# A nanobody against a Hyphomicrobiales ferredoxin

## The starting interface

The starting design was a 123-residue nanobody that lay along an exposed strand of its target, a ferredoxin from Hyphomicrobiales. All structures and binding effects described here were inferred by computation, not observed.

Target sequence: MADGAFTVIDRAGASHLLPGIDGMSLMEILRAAEMPIKATCGGAAACGTCHVFVEPDYAARLPEPNEEEQDQLDHILCVEANSRLACQILWDKKKIDGLSVTLAPEE

Starting nanobody: QVQLVESGGGLVQAGGSLRLSCAASGAISSLKLITWFRQAPGKEREFVAAVLVDEDGTTYLPSVKGRFTISRDNAKNTVYLQMSSLKPEDTAVYYCGGGSTYIVTTGDNIKYWGQGTQVTVSS

This is the structural model for those sequences.
Amino acid sequence: MADGAFTVIDRAGASHLLPGIDGMSLMEILRAAEMPIKATCGGAAACGTCHVFVEPDYAARLPEPNEEEQDQLDHILCVEANSRLACQILWDKKKIDGLSVTLAPEE
Amino acid sequence: QVQLVESGGGLVQAGGSLRLSCAASGAISSLKLITWFRQAPGKEREFVAAVLVDEDGTTYLPSVKGRFTISRDNAKNTVYLQMSSLKPEDTAVYYCGGGSTYIVTTGDNIKYWGQGTQVTVSS
């Protein structure tokens, strides 16, 4: 049973409607849906390959990046105020059901 | 195989409401999404709204968000598009589509299409 859904805009501009799964990070859900993210470090916040832009209204609902995430974001060229690493965003239907994220350009 | 049949189109004055239905039959479990598209004369087919077949998830074209609501009735295998606050620019043939992927923005990934139902909004 799905725990809500979110939208992903890929690098070609296409939108995908993906089910949310409690206990999974957005990176894990995106990978399971075969979205083109590398996730080279496997979710350890040691790389920027799961970089996404979070819709601003939902970005304020998320916990602020921890030191490890912020360090990786600080090394990303296309970073914006709403940049996050998808591996650091856990699905929580109550907080983020209906959110939209955009895959960032590969760097 | 999946068959999709739309109904509920018609003529309505601006500000009015209509409910479109998409009755689905056949191997519906093979689908991820049921999607509404529309096409006005001389324009490309445009995504309107989508709903996940097996889950409670929806998404909308920004210009219709808040005015249109997509829903499904699993007992009847029917997807609805409730349209409110209709405007003349909503005039189009509305198509129900069934897709086996999660892509919502193009019709190229839609495997099964209904015949369409005309919606005309007069000023």
């Amino acid at each position: 049973m799905a725990d809500g859904a979110f939208t992903v805009i890929d690098r070609a501009g296409a939108s995908h409607l993906l089910p949310g799964i409690d206990g999974m990070s957005l990176m894990e859900i995106l990978r399971a849906a075969e979205m083109p993210i590398k996730a080279t470090c496997g979710g350890a916040a040691a790389c920027g390959t799961c970089h996404v832009f979070v819709e601003p209204d939902y970005a304020a609902r998320l916990p602020e990046p921890n030191e490890e995430e912020q360090d990786q974001l600080d090394h990303i060229l296309c970073v914006e105020a709403n940049s996050r690493l998808a591996c650091q965003i856990l699905w929580d239907k109550k907080k983020i059901d209906g959110l939209s994220v955009t895959l960032a350009p590969e760097e | 195989q999946v068959q999709l049949v739309e109904s509920g189109g018609g003529l309505v004055q601006a500000g009015g409401s209509l409910r479109l239905s998409c009755a689905a039959s056949g191997a519906i479990s093979s689908l991820k999404l049921i999607t509404w598209f529309r096409q006005a004369p001389g324009k490309e087919r445009e995504f309107v709204a989508a709903v996940l077949v097996d889950e409670d998830g929806t998404t909308y074209l920004p210009s219709v968000k808040g005015r249109f609501t997509i829903s499904r009735d699993n007992a009847k295998n029917t997807v609805y598009l409730q349209m409110s606050s209709l405007k003349p620019e909503d005039t189009a043939v509305y198509y129900c589509g069934g897709g086996s992927t999660y892509i919502v923005t193009t019709g190229d990934n839609i495997k099964y299409w209904g015949q369409g139902t005309q919606v005309t909004v007069s000023s």

Residues are numbered sequentially along each chain, without an antibody numbering scheme. The binder's CDR3 paired with the strand through backbone hydrogen bonds, Tyr102 to target Leu17 and Val104 to target Ser15. Tyr102 also rested against Leu17, Leu18 and Pro19, while Ile103 lay on target His16 and Thr105 hydrogen-bonded to the Ser15 backbone. Binder Leu33 in CDR1 and Leu52 and Thr59 in CDR2 surrounded Leu17. Leu52 also reached Pro19, and binder Glu55 lay against that proline and target Ala2.

All changes were made in the binder, and each design was compared with the best one so far, the incumbent.

## CDR3 and the rim around target Leu17

The first design, Thr59→Ile/Ile103→Val, was predicted to bind more loosely than the starting nanobody. Thr59 had touched target Leu17 and Ile103 had covered His16, but the variant could not be placed reliably on the target. One change exchanged a hydroxyl for extra hydrocarbon and the other shortened a hydrophobic side chain; their effects could not be separated.

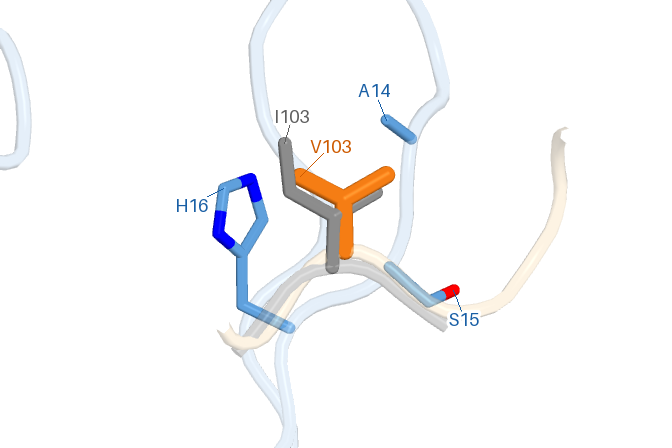
Ile103→Val overlaid on the earlier pose near target Ala14, Ser15 and His16, with the old side chain gray, the new one orange and target residues blue. Throughout, dashed lines are the polar contacts of just the one model drawn; the text counts only contacts that most of the models share.

For Ile103→Thr, the predicted outcome was a gain of affinity. Threonine kept the contact with target His16 and added a hydrogen bond to it. Like isoleucine, threonine is β-branched and suits an extended backbone, but its hydroxyl can also engage a polar neighbour, which plausibly explained the gain. This design became the incumbent.

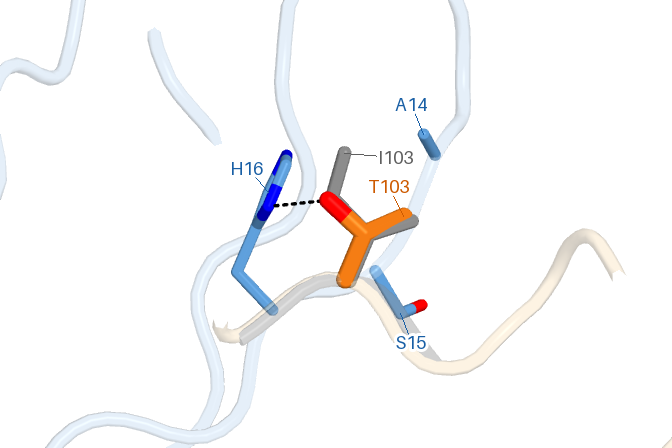
Ile103→Thr beside target Ala14, Ser15 and His16.

As a variant of the incumbent, Lys111→Asn was predicted to bind about equally well. Neither residue at this CDR3 position made lasting contact with the target, so the lost positive charge apparently mattered little. The change was not kept.

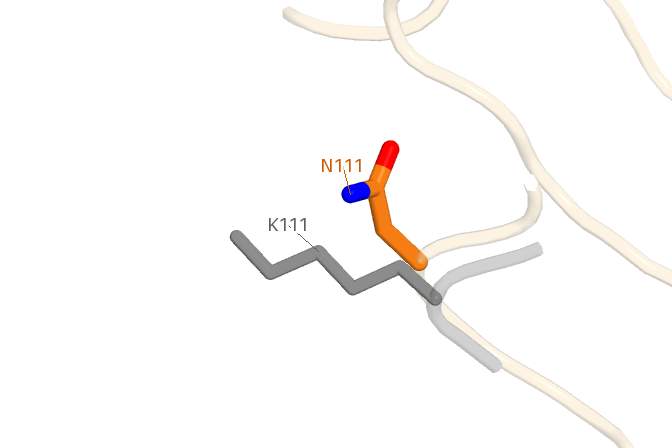
Lys111→Asn, with no target residue near enough to be drawn.

When Leu33→Ile was applied, modelled binding weakened. Both isomers touched target Leu17, but a contact between binder Asp56 and target Ala2, present in the incumbent, disappeared. Moving the branch closer to the backbone may have altered the fit around Leu17 enough to shift CDR2. Leu33 was retained.

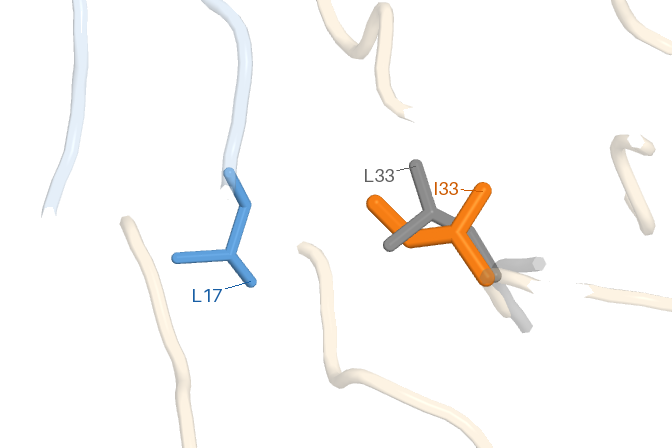
Leu33→Ile against target Leu17.

## CDR2 and the face of the target strand

The next design combined Val51→Ile/Leu52→Ile/Tyr102→Phe, and predicted binding worsened sharply. In the incumbent, Val51 grazed target Leu17, Leu52 covered Leu17 and Pro19, and Tyr102 spanned Leu17 to Pro19. No dependable complex emerged for the variant. Although each change was chemically conservative, together they added a methyl group, moved a branch and removed a hydroxyl around the same patch. None could be blamed individually.

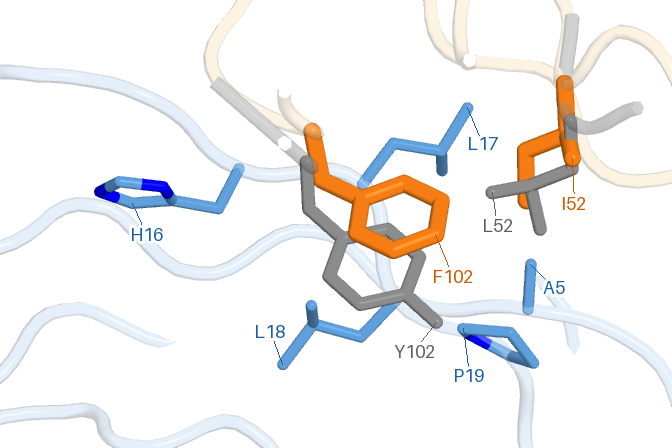
Leu52→Ile and Tyr102→Phe near target Leu17, Leu18 and Pro19.

Gly57→Tyr was expected to be a far looser binder than the incumbent. The glycine had only brushed target Ala5 and Leu17, yet with tyrosine there the binding mode became uncertain. There may have been no room for a side chain, or the CDR2 turn may have needed backbone angles that glycine adopts most easily.

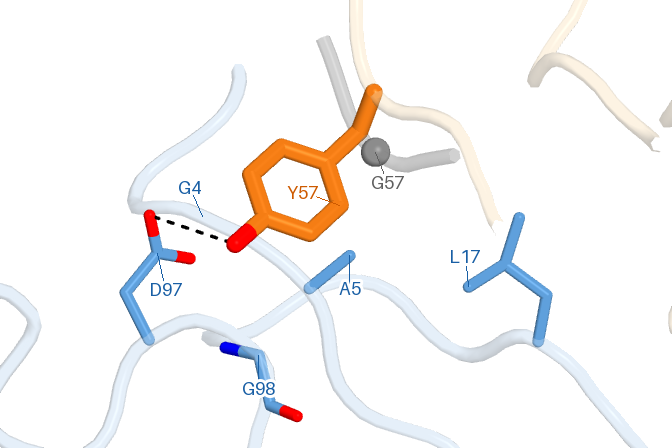
Gly57→Tyr near target Gly4, Ala5 and Leu17.

Leu52→Glu/Gly57→Ser gave a large predicted loss of affinity. No reliable arrangement replaced the contacts of Leu52 with target Leu17 and Pro19, or of Gly57 with Ala5 and Leu17. A carboxylate would be costly to bury on that nonpolar surface, and even serine might have disturbed the glycine's turn. Either or both could have been responsible.

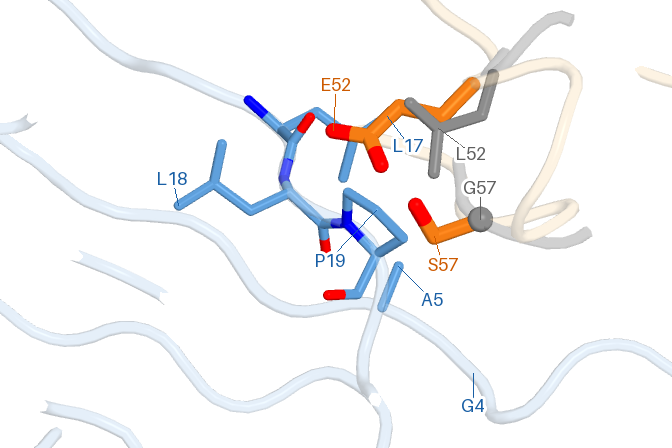
Leu52→Glu/Gly57→Ser overlaid on the earlier pose near target Ala5, Leu17 and Pro19.

The variant Ala50→Met/Thr103→Leu was computed to be a much weaker binder. Ala50 had sat at the edge of target Leu17 and Thr103 had hydrogen-bonded to His16, whereas the new design found no convincing position. Leucine could not supply that bond, and methionine may have crowded Leu17, though their shares in the loss were unknown.

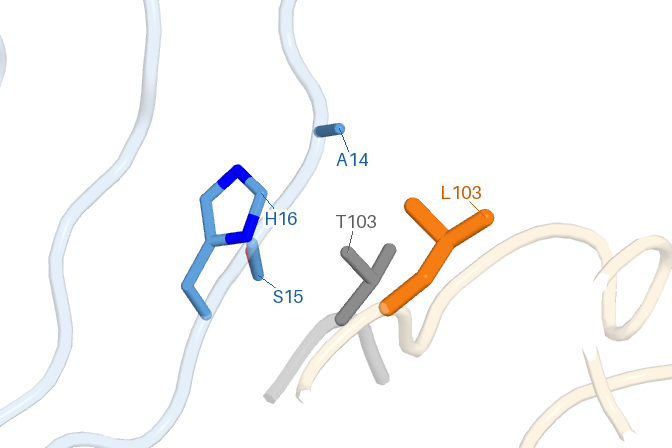
Thr103→Leu overlaid on the earlier pose beside target Ala14, Ser15 and His16.

With Leu33→Phe/Gly57→Trp/Val104→Tyr applied, binding was expected to weaken greatly. Aromatic rings replaced the leucine on target Leu17, the glycine near Ala5 and the valine paired with Ser15, and the complex could no longer be modelled with confidence. The result agreed with that for tyrosine at position 57, but did not isolate any of these changes.

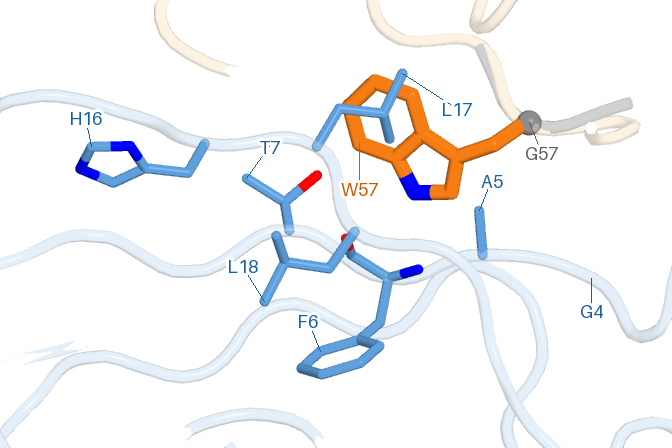
Gly57→Trp overlaid on the earlier pose near target Ala5, Phe6, Thr7 and Leu17.

Leu52→Pro was examined alone, and predicted binding fell steeply. Leucine had bridged target Leu17 and Pro19, while the proline variant had no well-defined placement. Proline has less reach, lacks a backbone NH and restricts the chain, so it could have cost both the hydrophobic contact and the shape of CDR2.

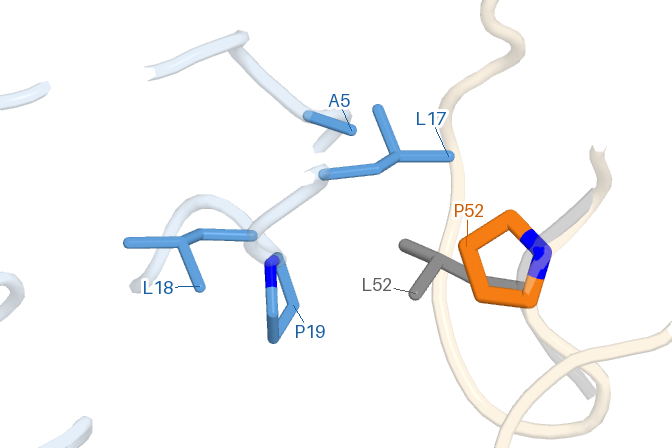
Leu52→Pro overlaid on the earlier pose near target Leu17, Leu18 and Pro19.

Ala50→Asn/Thr58→Val/Thr103→Tyr was predicted to bind far less tightly than the incumbent. Ala50 and Thr58 had lightly touched target Leu17, and Thr103 had engaged His16; the variant's contacts could not be established. An amide beside a hydrophobic residue, a lost hydroxyl at position 58 and a large ring in place of a compact hydrogen-bonding partner were all possible causes. The Ile103→Thr design remained the incumbent.

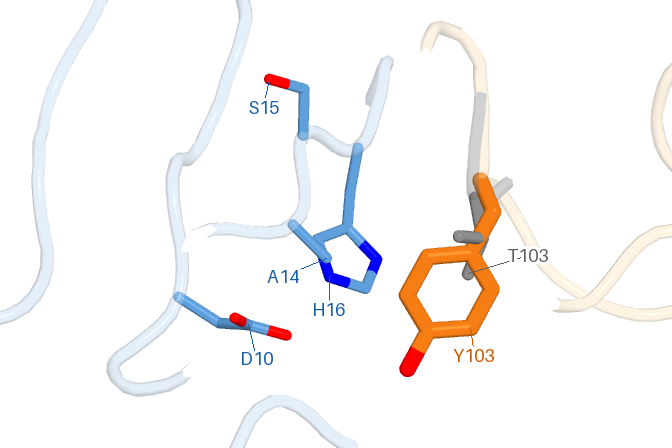
Thr103→Tyr near target Asp10, Ala14, Ser15 and His16.

## The CDR2 turn and the flank of CDR3

For Val53→Ser/Glu55→Gly, the prediction was a large gain of affinity. Position 53 had no persistent target contact before or after. Glu55 had lain against target Ala2 and Pro19, whereas glycine only skimmed Ala2. The notable difference was at the unchanged binder Asp56, which left Ala2, hydrogen-bonded to the backbone of target Gly4 and formed a salt bridge with target Lys93. These bonds apparently outweighed its new proximity to the like-charged target Asp3. A more flexible turn may have let Asp56 reach its partners, although the serine could also have contributed. Both changes passed into the new incumbent.

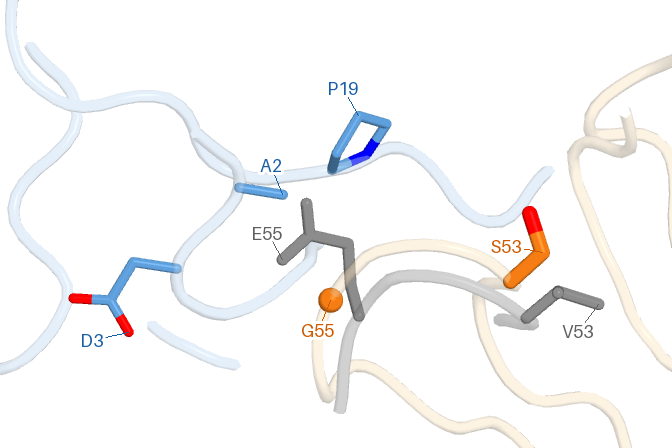
Val53→Ser/Glu55→Gly near target Ala2, Asp3 and Pro19.

Relative to this incumbent, Ile34→Met/Thr105→Asp/Lys111→Asn was predicted to be a similarly effective binder. Positions 34 and 111 stayed clear of the target. Thr105, which by then simply rested on target Ser15, gave way to an aspartate that also touched Ala14 and hydrogen-bonded to the Ser15 backbone. The added contacts brought no net predicted benefit, and the changes were set aside.

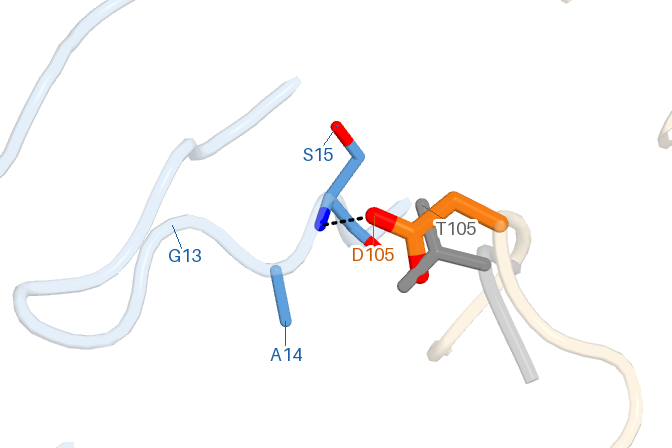
Thr105→Asp beside target Gly13, Ala14 and Ser15.

When Gly55→Lys was introduced, computed binding weakened markedly. Lysine lay against target Pro19 where glycine had just grazed Ala2, and binder Asp56 lost both its hydrogen bond to Gly4 and its salt bridge to Lys93. Glutamate and lysine, despite opposite charges, had thus each contacted Pro19 in designs lacking those bonds. This suggested that the value of Gly55 lay in its small size or backbone freedom, and it was retained.

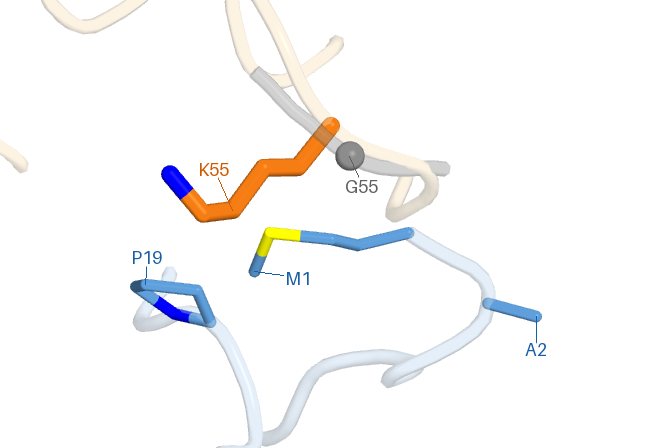
Gly55→Lys near target Met1, Ala2 and Pro19.

In the design carrying Leu52→Val/Thr59→Trp, predicted binding deteriorated severely. Both original residues had touched target Leu17, with Leu52 extending to Pro19, and no trustworthy complex was obtained without them. Valine may have been too short or tryptophan too bulky for the enclosure around Leu17; the pair did not distinguish these explanations.

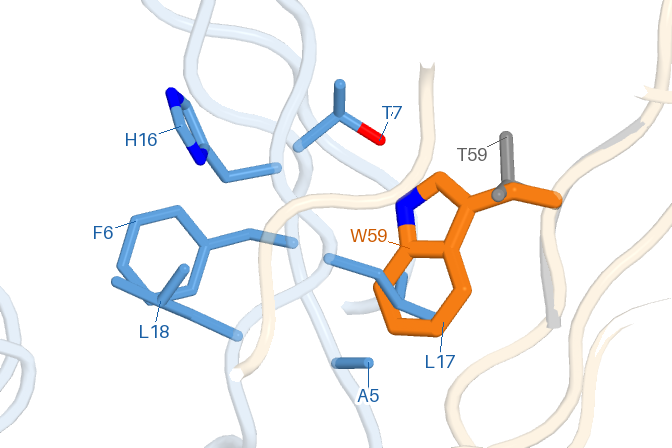
Thr59→Trp overlaid on the earlier pose near target Ala5, Thr7, His16 and Leu17.

Thr105→Asp on its own was indistinguishable from the incumbent in predicted affinity. Aspartate again added contact with target Ala14 and a hydrogen bond to the Ser15 backbone, and binder Val104 gained contact with Leu17. At this edge of the interface, the new interactions may only have repaid the cost of displacing water from a carboxylate. The incumbent stood.

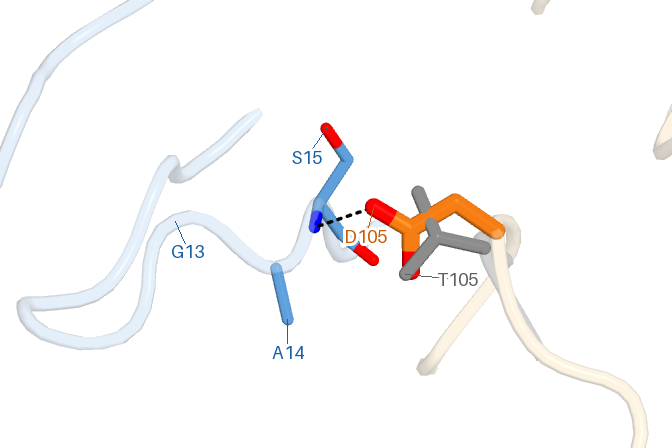
Thr105→Asp alone, beside target Gly13, Ala14 and Ser15.

Gly99→Gln/Thr105→Asp/Thr106→Arg produced a predicted gain of affinity. Positions 99 and 106 made no sustained target contact before or after, and position 105 lost its contact with target Ser15, so these residues' contacts did not explain the result. Since Asp105 alone had been neutral, the gain presumably required at least one of its companions, perhaps acting on the conformation of CDR3. All three changes were carried forward.

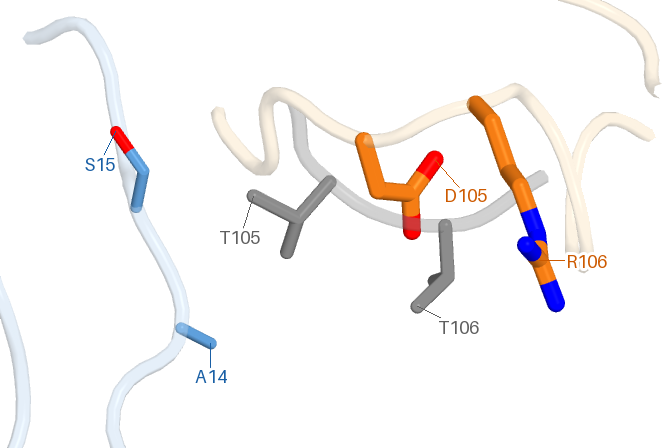
Thr105→Asp and Thr106→Arg near target Ala14 and Ser15.

## The interface as a whole

That design was the best overall. It carried Val53→Ser/Glu55→Gly/Gly99→Gln/Ile103→Thr/Thr105→Asp/Thr106→Arg and was predicted to bind far better than the starting nanobody, through a confidently modelled interface.

Final nanobody: QVQLVESGGGLVQAGGSLRLSCAASGAISSLKLITWFRQAPGKEREFVAAVLSDGDGTTYLPSVKGRFTISRDNAKNTVYLQMSSLKPEDTAVYYCGGQSTYTVDRGDNIKYWGQGTQVTVSS

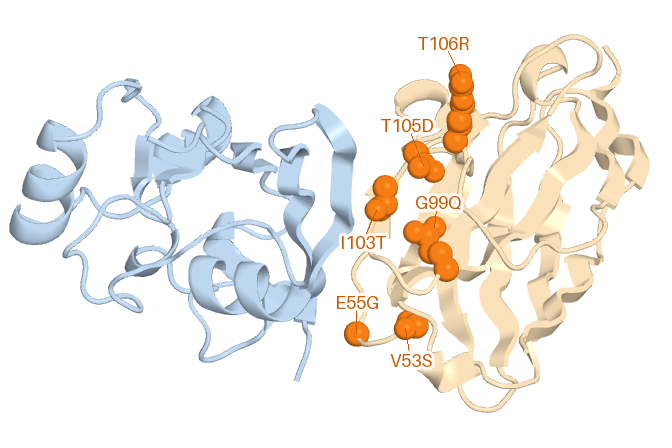
The whole final complex, with the target pale blue, the binder pale orange and side chains that differ from the start shown as orange spheres.

The predictions favored a binder that paired with the target's strand, through the backbones of Tyr102 and Val104, and fitted closely around target Leu17. Binder Leu33, Leu52 and Thr59 formed that enclosure with Tyr102, whose ring position also reached target Leu18, Pro19 and, in the final design, Ala33. Leucine was the preferred hydrophobic shape at 33 and 52, although changes at 59, 102 and 104 were never tested alone.

Polar contacts were favored on either side of this core: a compact, hydrogen-bonding threonine at binder position 103 for target His16, and an aspartate at 56 for the target's Gly4 backbone and Lys93, with glycine at 55 apparently allowing it to reach them. Binder positions 105 and 111 were more tolerant. The predictions argued against a long side chain at 55, a bulky one in place of Gly57, proline at 52 and even an isomeric swap at 33. Combinations that added bulk or charge around Leu17 also fared poorly, so the favored approach was to preserve that hydrophobic fit and improve the hydrogen bonding beside it.